# Mutational analysis of a nanobody designed against a fibronectin type-III domain-containing protein

The target was a fibronectin type-III domain-containing protein from the Bacteroidota/Chlorobiota group.

Target sequence: MKSMPVTNVSVTRGDENGEINITWDSLRHAELYVIQYGTGSRGDQKEDVSWKVADIINESNYTIKGLKKSKTYLFRVAAVTAKKQGPWSKTVKKSIDNN

Starting nanobody, numbered sequentially along the chain: QVQLQESGGGLVQAGGSLRLSCAASGGTFSSNFLAWFRQAPGKAREFAAGISLNYGRTDYEDSVKGRFTISRDNAKNTMYLQMNSLKPEDTAVYYCAAVGYDSALVDDPTAFKRYWGKGTQVTVSS

In silico complex, binder last:
């Protein structure tokens, strides 16, 4: 069976400043998910993104904290089985509000 | 090269308890998702318990929730699995796993690293 990308990645504003909630549809055979975020050179160019790992977890939701105000971040998720990481999801963009 | 060594397995009566330990050498656990997987005879290896990189979030497979407790001691570079109220169906080889990400290579697919211990046998008799 080919590994499938995670779908329906959704990023919304979290409860506190600098937080975002990220959710996605679970995959039947995924045991873990790796969540990455980053910025492009001046915003959202995905080939220049310096990706950082937010976490590795076994559920289909996560809250990323400590993001800087007035910055645009890119997010992606990959499913992980016991043996390998699957393909990255589509990249999702979210700008962090100035409140 | 991170190397993982499990200990604490053995034979125990149903209803009993065991505490598994996983010590790391050749690297540290502090930047890793840590997990215990188990493999019963004739079955695929399955996730049992995990503890995340951030905030100490713990996650458990449904059949062990409430009976197993995962913890980590970053100063001792060690992870633990406290197993209470053991049942015969918990009989398996238990594998320590560390899943890390090389922060210097965050945009490289090979930055995702997975390390396994050799496993420790847990046998629960009725």
């Amino acid at each position: 069976m080919k590994s499938m990308p995670v779908t329906n990645v959704s990023v919304t504003r979290g409860d506190e400043n600098g937080e975002i909630n990220i959710t996605w549809d679970s995959l039947r055979h995924a045991e873990l998910y790796v969540i990455q975020y980053g910025t492009g050179s001046r915003g959202d160019q995905k080939e220049d993104v310096s990706w950082k790992v937010a976490d590795i977890i076994n559920e289909s939701n996560y809250t990323i904290k400590g993001l800087k105000k007035s910055k645009t971040y890119l997010f992606r998720v990959a499913a992980v089985t016991a043996k390998k990481q699957g393909p990255w999801s589509k990249t999702v963009k979210k700008s962090i509000d100035n409140n | 090269q991170v190397q993982l060594q499990e200990s604490g397995g053995g034979l125990v009566q149903a209803g009993g308890s065991l505490r598994l330990s996983c010590a790391a050498s050749g690297g540290t656990f502090s930047s890793n998702f840590l997990a215990w997987f188990r493999q019963a005879p004739g079955k695929a290896r399955e996730f049992a318990a995990g503890i995340s990189l951030n905030y100490g979030r713990t996650d458990y497979e449904d059949s062990v929730k409430g009976r197993f407790t995962i913890s980590r001691d970053n100063a001792k570079n060690t992870m633990y699995l406290q197993m209470n109220s053991l049942k015969p169906e918990d009989t398996a080889v238990y594998y320590c796993a560390a899943v890390g990400y090389d922060s210097a290579l965050v945009d490289d697919p090979t930055a995702f690293k997975r390390y396994w211990g050799k496993g420790t046998q847990v046998t629960v008799s009725s």

All structures and changes in binding were predicted computationally, and none was measured.

Step 1. Mutating binder aspartate 59 to glycine in CDR2 and phenylalanine 112 to leucine in CDR3 was predicted to benefit binding. Gly59 gave up most of the contact with target Asn58 but removed a negative charge beside target Glu59, plausibly relieving repulsion. Leu112 kept the packing against target Val80 and Gln85 and added Val34, while binder Asp107 gained a backbone hydrogen bond to target Trp88. Both mutations entered the parent, the best design so far, with their separate contributions unresolved.

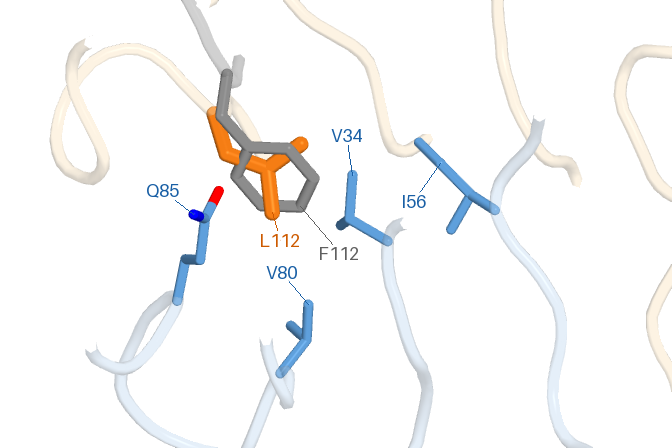
Phenylalanine 112 to leucine beside target Val34, Val80 and Gln85, with the old side chain gray, the new one orange and target residues blue. Only one of the repeated predictions is pictured each time, with dashes for its possible hydrogen bonds; the discussion ignores those that don't recur across predictions.

Step 2. Serine 52 to glutamate in CDR2, with tyrosine 101 to glutamine in CDR3, greatly weakened predicted binding. In the parent, Ser52 hydrogen-bonded to target Asp55, and Tyr101 lay against target Val34 and Val53 while bonding to Gln85. The variant could not be placed reliably on the target. An acid facing Asp55 and the loss of a ring covering the valines were both plausible causes. The parent was retained.

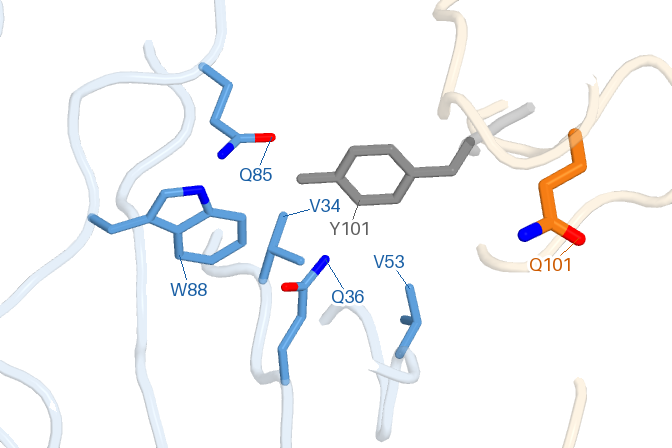
Tyrosine 101 to glutamine, superimposed on the parent's pose, near target Val34, Val53 and Gln85.

Step 3. Given phenylalanine 33 to tyrosine in CDR1, the binder was expected to bind better. The ring still rested on target Leu32 and Ile56 but no longer on Ile57, and binder Leu112 lost its contact with target Val34. The added hydroxyl showed no hydrogen bond to the target, so the contacts did not explain the gain. Tyr33 was carried forward.

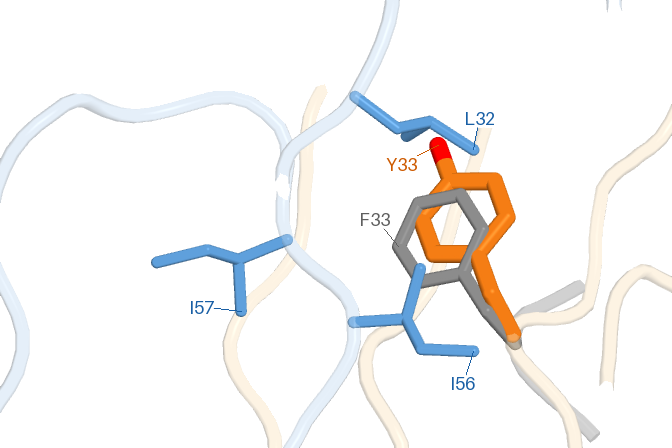
Phenylalanine 33 to tyrosine beside target Leu32, Ile56 and Ile57.

Step 4. The tyrosine 33 to aspartate variant was predicted to bind far less tightly than the parent. Tyr33 had covered target Leu32 and Ile56, and without it no dependable complex emerged. A short, charged side chain probably could not cover this nonpolar patch and would be costly to bury there. The mutation was discarded.

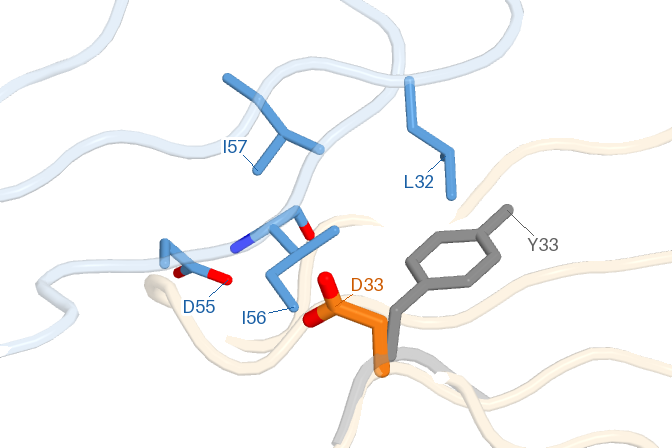
Tyrosine 33 to aspartate, overlaid on the parent's pose, near target Leu32, Asp55 and Ile56.

Step 5. Arginine 57 to leucine in CDR2, with arginine 114 to tyrosine in CDR3, was beneficial for modelled binding. Leu57 stayed against target Tyr62 but gave up the arginine's salt bridge to Glu59 and hydrogen bond to the Asn61 backbone. Tyr114 kept the contact with target Lys83, reached Val80 and hydrogen-bonded to Glu31. Binder framework residue Trp116 also settled against Lys83. Broader packing and less positive charge beside that lysine may have outweighed the lost polar contacts. Both mutations were kept.

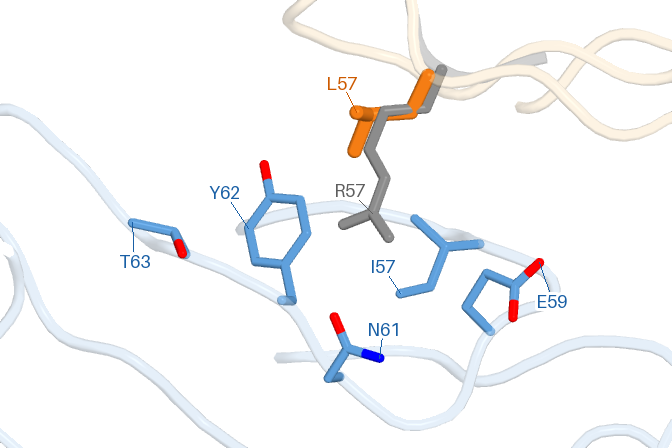
Arginine 57 to leucine beside target Glu59, Asn61 and Tyr62.

Step 6. Tyrosine 33 to asparagine, with leucine 53 to tyrosine in CDR2, sharply weakened computed binding. Asn33 touched target Ile56 and bonded to its backbone but no longer reached Leu32. Leu53 had packed against target Asp55 and Ile56 and made a backbone hydrogen bond to Asp55, which Tyr53 only grazed. New contacts from framework Phe37 and Phe47 apparently did not compensate for the thinner nonpolar coverage, and the parent stood.

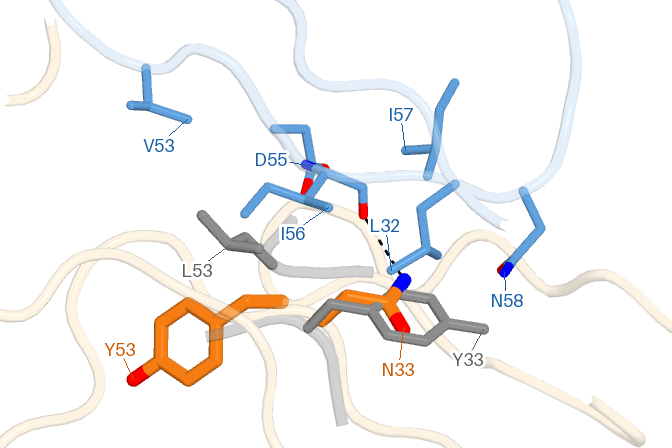
Tyrosine 33 to asparagine and leucine 53 to tyrosine near target Leu32, Asp55 and Ile56.

Step 7. With glycine 100 to tyrosine and tyrosine 114 to phenylalanine, both in CDR3, the binder was expected to bind far worse. Gly100 had brushed target Ile56, whereas Tyr100 found no stable partner. Phe114 kept target Val80 and Lys83 but lacked the hydroxyl that bonded to Glu31. Binder Leu53 also lost its hold on target Asp55 and Ile56, suggesting that bulk at position 100 might have disturbed the neighbouring loop. Neither mutation was kept.

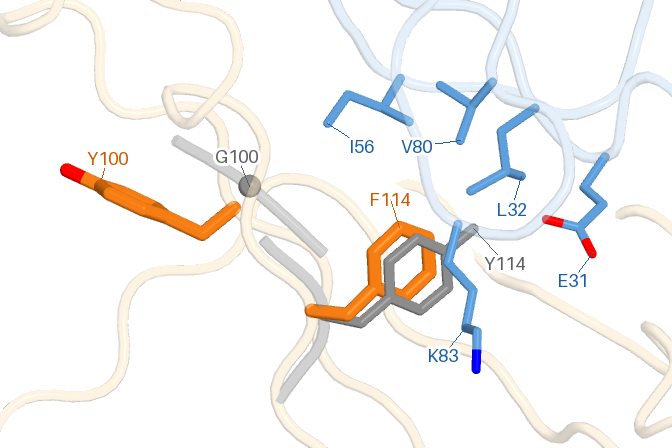
Tyrosine 114 to phenylalanine and glycine 100 to tyrosine near target Glu31, Ile56, Val80 and Lys83.

Step 8. The CDR3 variant valine 106 to glutamine was predicted to bind less tightly than the parent. Val106 had nestled among target Gln36, Trp51 and Val53, with a backbone hydrogen bond to Gln36. Gln106 retained only the Trp51 contact, and adjacent Asp107 lost its backbone bond to target Trp88. A compact nonpolar side chain probably seated this stretch of loop better, and valine was retained.

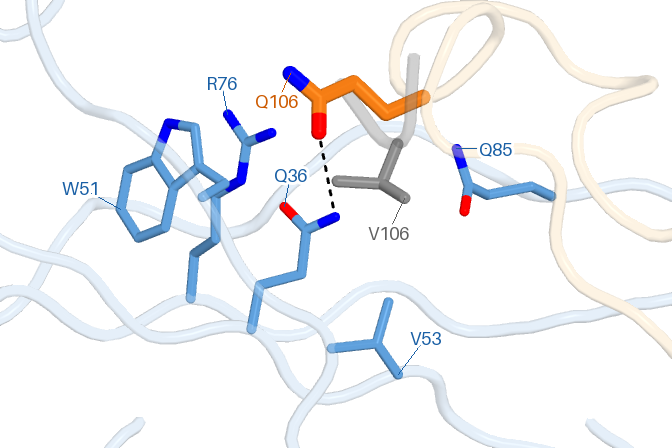
Valine 106 to glutamine beside target Gln36, Trp51 and Val53.

Step 9. Leucine 53 to histidine with tyrosine 101 to threonine was highly detrimental to predicted binding. His53 preserved the backbone bond to target Asp55 but not the packing against Asp55 and Ile56. Thr101 hardly reached target Val53 and lost Val34 and Gln85. Binder Asp107 also parted from target Arg76 and Trp88, and binder Pro109 from Gln85, so the Tyr101 ring may have helped position much of CDR3. The parent was unchanged.

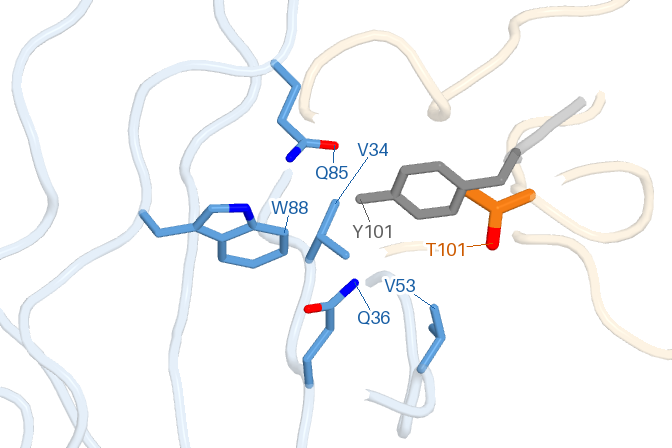
Tyrosine 101 to threonine beside target Val34, Val53 and Gln85.

Step 10. Valine 99 to phenylalanine and tyrosine 101 to serine, both in CDR3, greatly weakened modelled binding. In the parent, Val99 met target Leu32 and Tyr101 covered target Val34 and Val53. No trustworthy binding arrangement was found for the variant. The result fitted a need for the ring at position 101, although crowding by Phe99 could also have contributed. Both mutations were dropped.

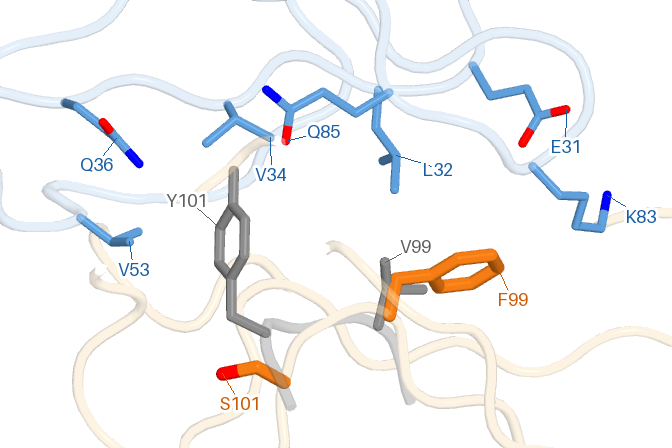
Tyrosine 101 to serine and valine 99 to phenylalanine, superimposed on the parent's pose, near target Leu32, Val34 and Val53.

Step 11. Given tyrosine 55 to glycine in CDR2 and proline 109 to leucine in CDR3, the binder was expected to bind worse. Tyr55 had leaned on target Tyr62 and Lys65, and Pro109 on target Gln85, but neither replacement made lasting contact. Binder Asn54 and Val106 also lost their hydrogen bonds to the target. Adding a glycine and removing a proline may each have loosened a loop. The parent was kept.

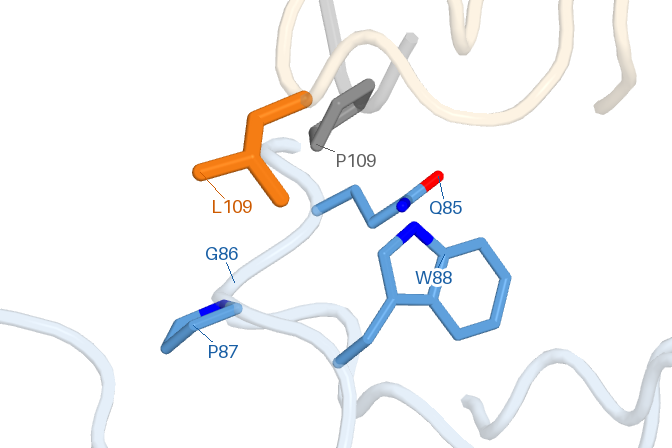
Proline 109 to leucine beside target Gln85, Pro87 and Trp88.

Step 12. The leucine 112 to tryptophan variant was computed to bind far less tightly than the parent. Trp112 kept target Val80 and Gln85 and extended to Ile56, and binder Phe47 and Ser52 gained contacts. However, binder Leu53 lost its packing against target Asp55 and Ile56, and binder Asn54 its backbone bond to Asp55. The large indole probably shifted the fit at the expense of CDR2. Leucine remained.

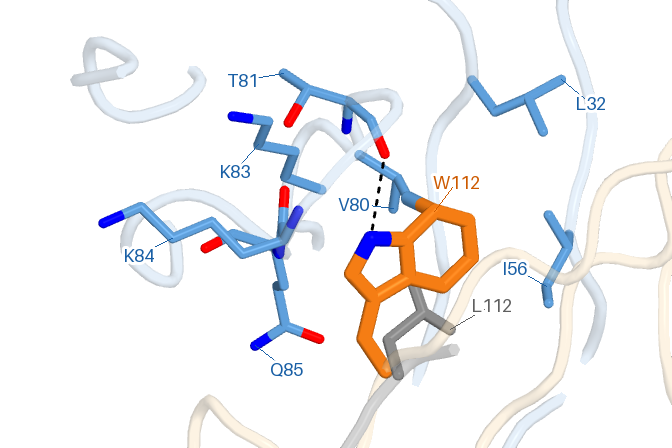
Leucine 112 to tryptophan beside target Ile56, Val80 and Gln85.

Step 13. For predicted binding, tyrosine 101 to glycine with aspartate 107 to glycine was strongly detrimental. Gly101 held none of the tyrosine's contacts with target Val34, Val53 and Gln85. Gly107 lost the salt bridge to target Arg76 and the backbone bond to Trp88, merely skimming Gln36, to which binder Val106 no longer bonded. Lost side chains and a more flexible CDR3 were both likely factors. The variant was set aside.

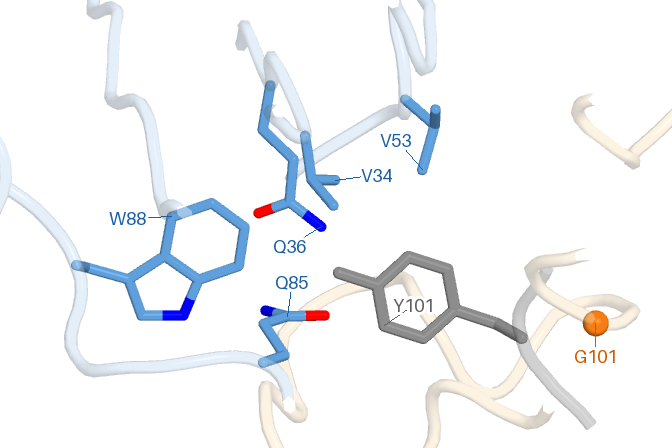
Tyrosine 101 to glycine beside target Val34, Val53 and Gln85.

Step 14. Tyrosine 55 to leucine with valine 106 to glutamine severely weakened computed binding. Leu55 still met target Tyr62 and Lys65. Gln106 touched target Trp51 and bonded to its backbone but lost Gln36 and Val53, while binder Leu53 stopped packing against target Asp55 and Ile56. The drop exceeded that for Gln106 alone in step 8, suggesting that leucine did not fully replace Tyr55 in this setting. The parent stood.

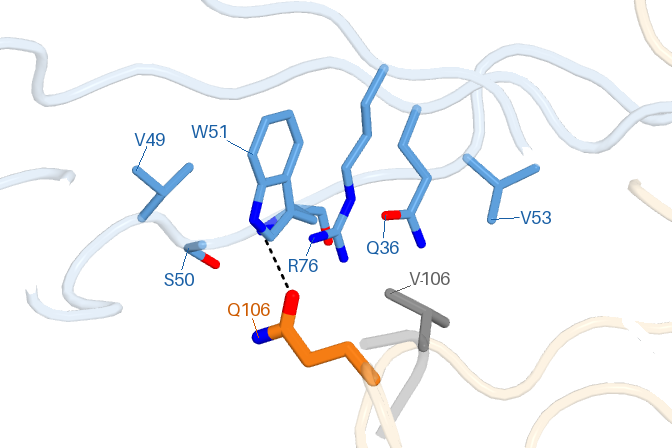
Valine 106 to glutamine near target Gln36, Ser50, Trp51 and Val53.

Step 15. With tyrosine 55 to arginine and leucine 112 to tyrosine, the binder was expected to bind much worse. Arg55 kept target Tyr62 and Lys65 and added hydrogen bonds to Asp55 and Thr63, but brought positive charge close to that lysine. Tyr112 left target Val80 for Val34, Gln36, Val53 and Ile56, keeping Gln85. Binder Tyr101 lost target Val34, and binder Leu53 again lost its packing. Repulsion and competition for occupied surface may have outweighed the new contacts. Neither mutation was adopted.

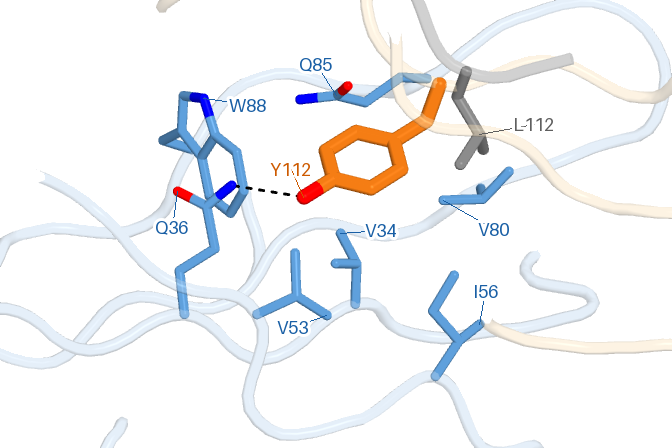
Leucine 112 to tyrosine near target Val34, Gln36, Val53, Ile56 and Val80.

Step 16. The variant carrying glycine 59 to tyrosine and tyrosine 114 to tryptophan was predicted to bind more tightly than the parent. Where glycine had scarcely met target Asn58, Tyr59 lay across Ile57, Asn58 and Glu59. Trp114 gave up target Glu31 and Val80, gained Leu32, and bonded to the backbone of Lys83 while still resting on it. Binder Tyr33 gained packing and a hydrogen bond with target Asn58, and binder Tyr55 bonded to the target Lys65 backbone. The larger, uncharged rings plausibly filled unused space, and both were carried forward.

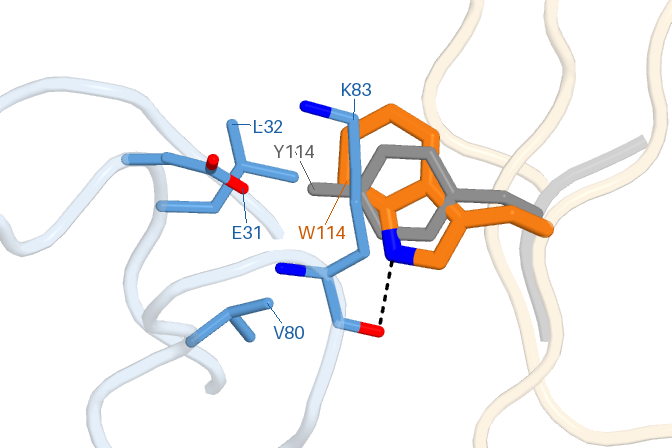
Tyrosine 114 to tryptophan beside target Glu31, Leu32, Val80 and Lys83.

Step 17. Tyrosine 33 to aspartate with tyrosine 55 to serine was very detrimental to modelled binding. The mutations removed the ring on target Leu32, Ile56 and Asn58 and the ring on target Tyr62 and Lys65, and no reliable complex was obtained. Asp33 alone had done the same in step 4, so the effect of Ser55 could not be judged. Both tyrosines were retained.

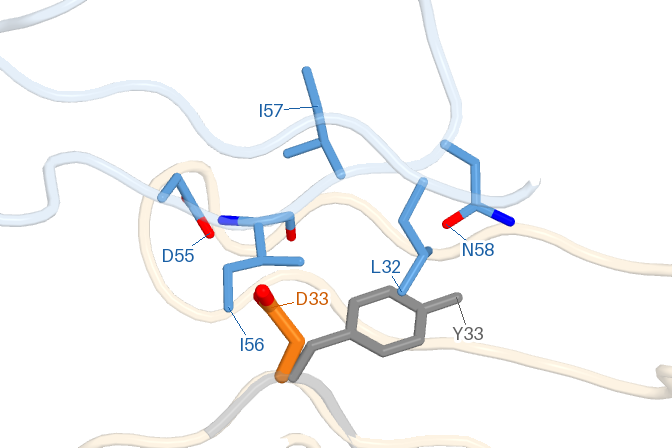
Tyrosine 33 to aspartate, overlaid on the parent's pose, near target Leu32, Ile56 and Asn58.

Step 18. Leucine 53 to tyrosine with leucine 57 to phenylalanine weakened predicted binding. Tyr53 kept the backbone bond to target Asp55 but lost the packing against Asp55 and Ile56, while Phe57 touched only target Tyr62, as leucine had. Binder Ser52 and Asn54 gained contacts with Asp55, apparently too little to offset a poorer fit at position 53. Both leucines stayed.

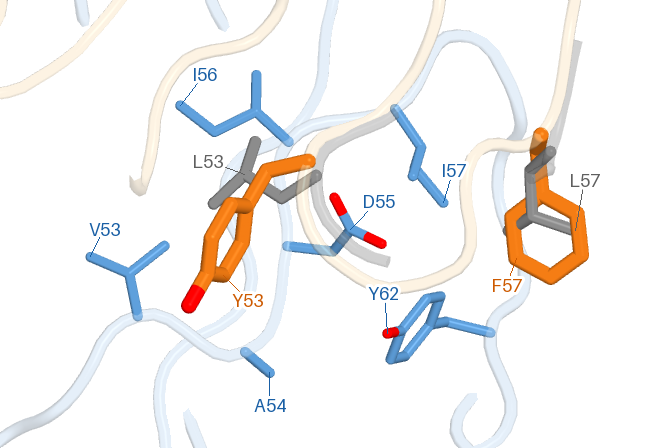
Leucine 53 to tyrosine and leucine 57 to phenylalanine near target Asp55, Ile56 and Tyr62.

Step 19. Given tyrosine 59 to asparagine and glycine 100 to leucine, the binder was expected to bind far worse. Asn59 touched and hydrogen-bonded to target Asn58 but left Ile57 and Glu59, and Leu100 made no consistent target contact. Binder Tyr33 lost target Asn58, and binder Leu53 its packing against target Asp55. The missing ring, bulk at position 100 as in step 7, or both could have been responsible. The parent was retained.

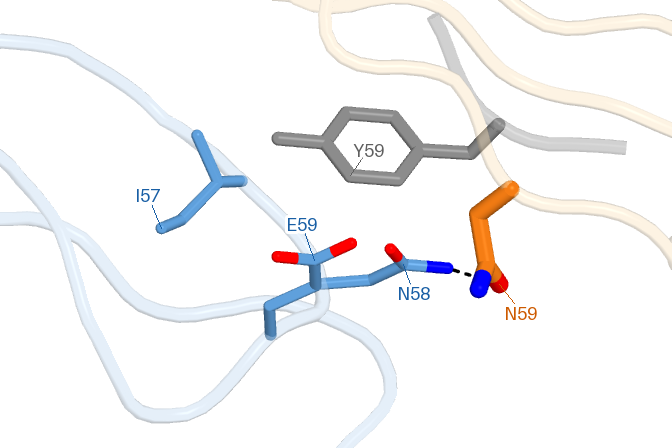
Tyrosine 59 to asparagine beside target Ile57, Asn58 and Glu59.

The best design overall came from step 16 and differed from the start at Tyr33, Leu57, Tyr59, Leu112 and Trp114. Its interface was modelled with confidence, and it was predicted to bind far better than the starting nanobody.

Final sequence: QVQLQESGGGLVQAGGSLRLSCAASGGTFSSNYLAWFRQAPGKAREFAAGISLNYGLTYYEDSVKGRFTISRDNAKNTMYLQMNSLKPEDTAVYYCAAVGYDSALVDDPTALKWYWGKGTQVTVSS

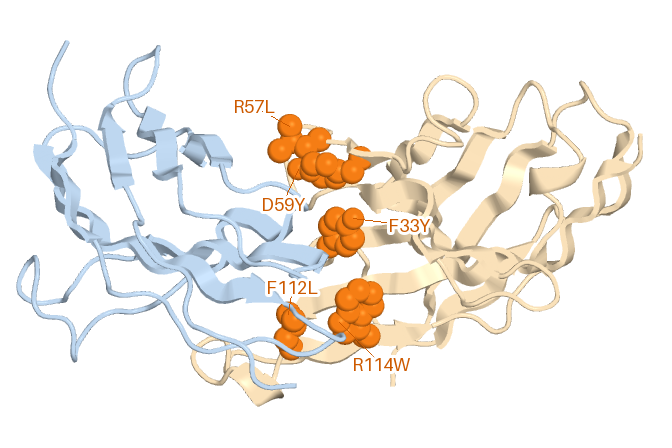
The final complex, with the target pale blue, the binder pale orange and side chains that differ from the start as orange spheres.

The predictions favored a binder that covered the target's exposed nonpolar strand residues with aromatic rings, chiefly Tyr33 over target Leu32 and Ile56 and Tyr101 over target Val34 and Val53. Single mutations supported this at position 33, whereas position 101 was only changed in pairs, all of which fared far worse. Further rings were favored, also on paired evidence, at binder Tyr55 by target Tyr62 and Lys65, Tyr59 along target Ile57 to Glu59, and Trp114 by target Leu32 and Lys83.

Elsewhere the predictions favored aliphatic side chains: Leu53 against target Asp55 and Ile56, Leu57 against target Tyr62, Val106 against target Trp51 and Val53, and Leu112 against target Val80 and Gln85. Backbone hydrogen bonds from binder positions 53, 54, 106 and 107, and the salt bridge from Asp107 to target Arg76, accompanied this packing. The predictions disfavored small or polar replacements for the rings at 33 and 101, glutamine at 106 and large rings at 112. Less certainly, they disfavored rings at 53, bulk in place of Gly100, and like charges beside target Glu59 or Lys65. Added contacts did not improve predicted binding in any variant where binder Leu53 lost its packing.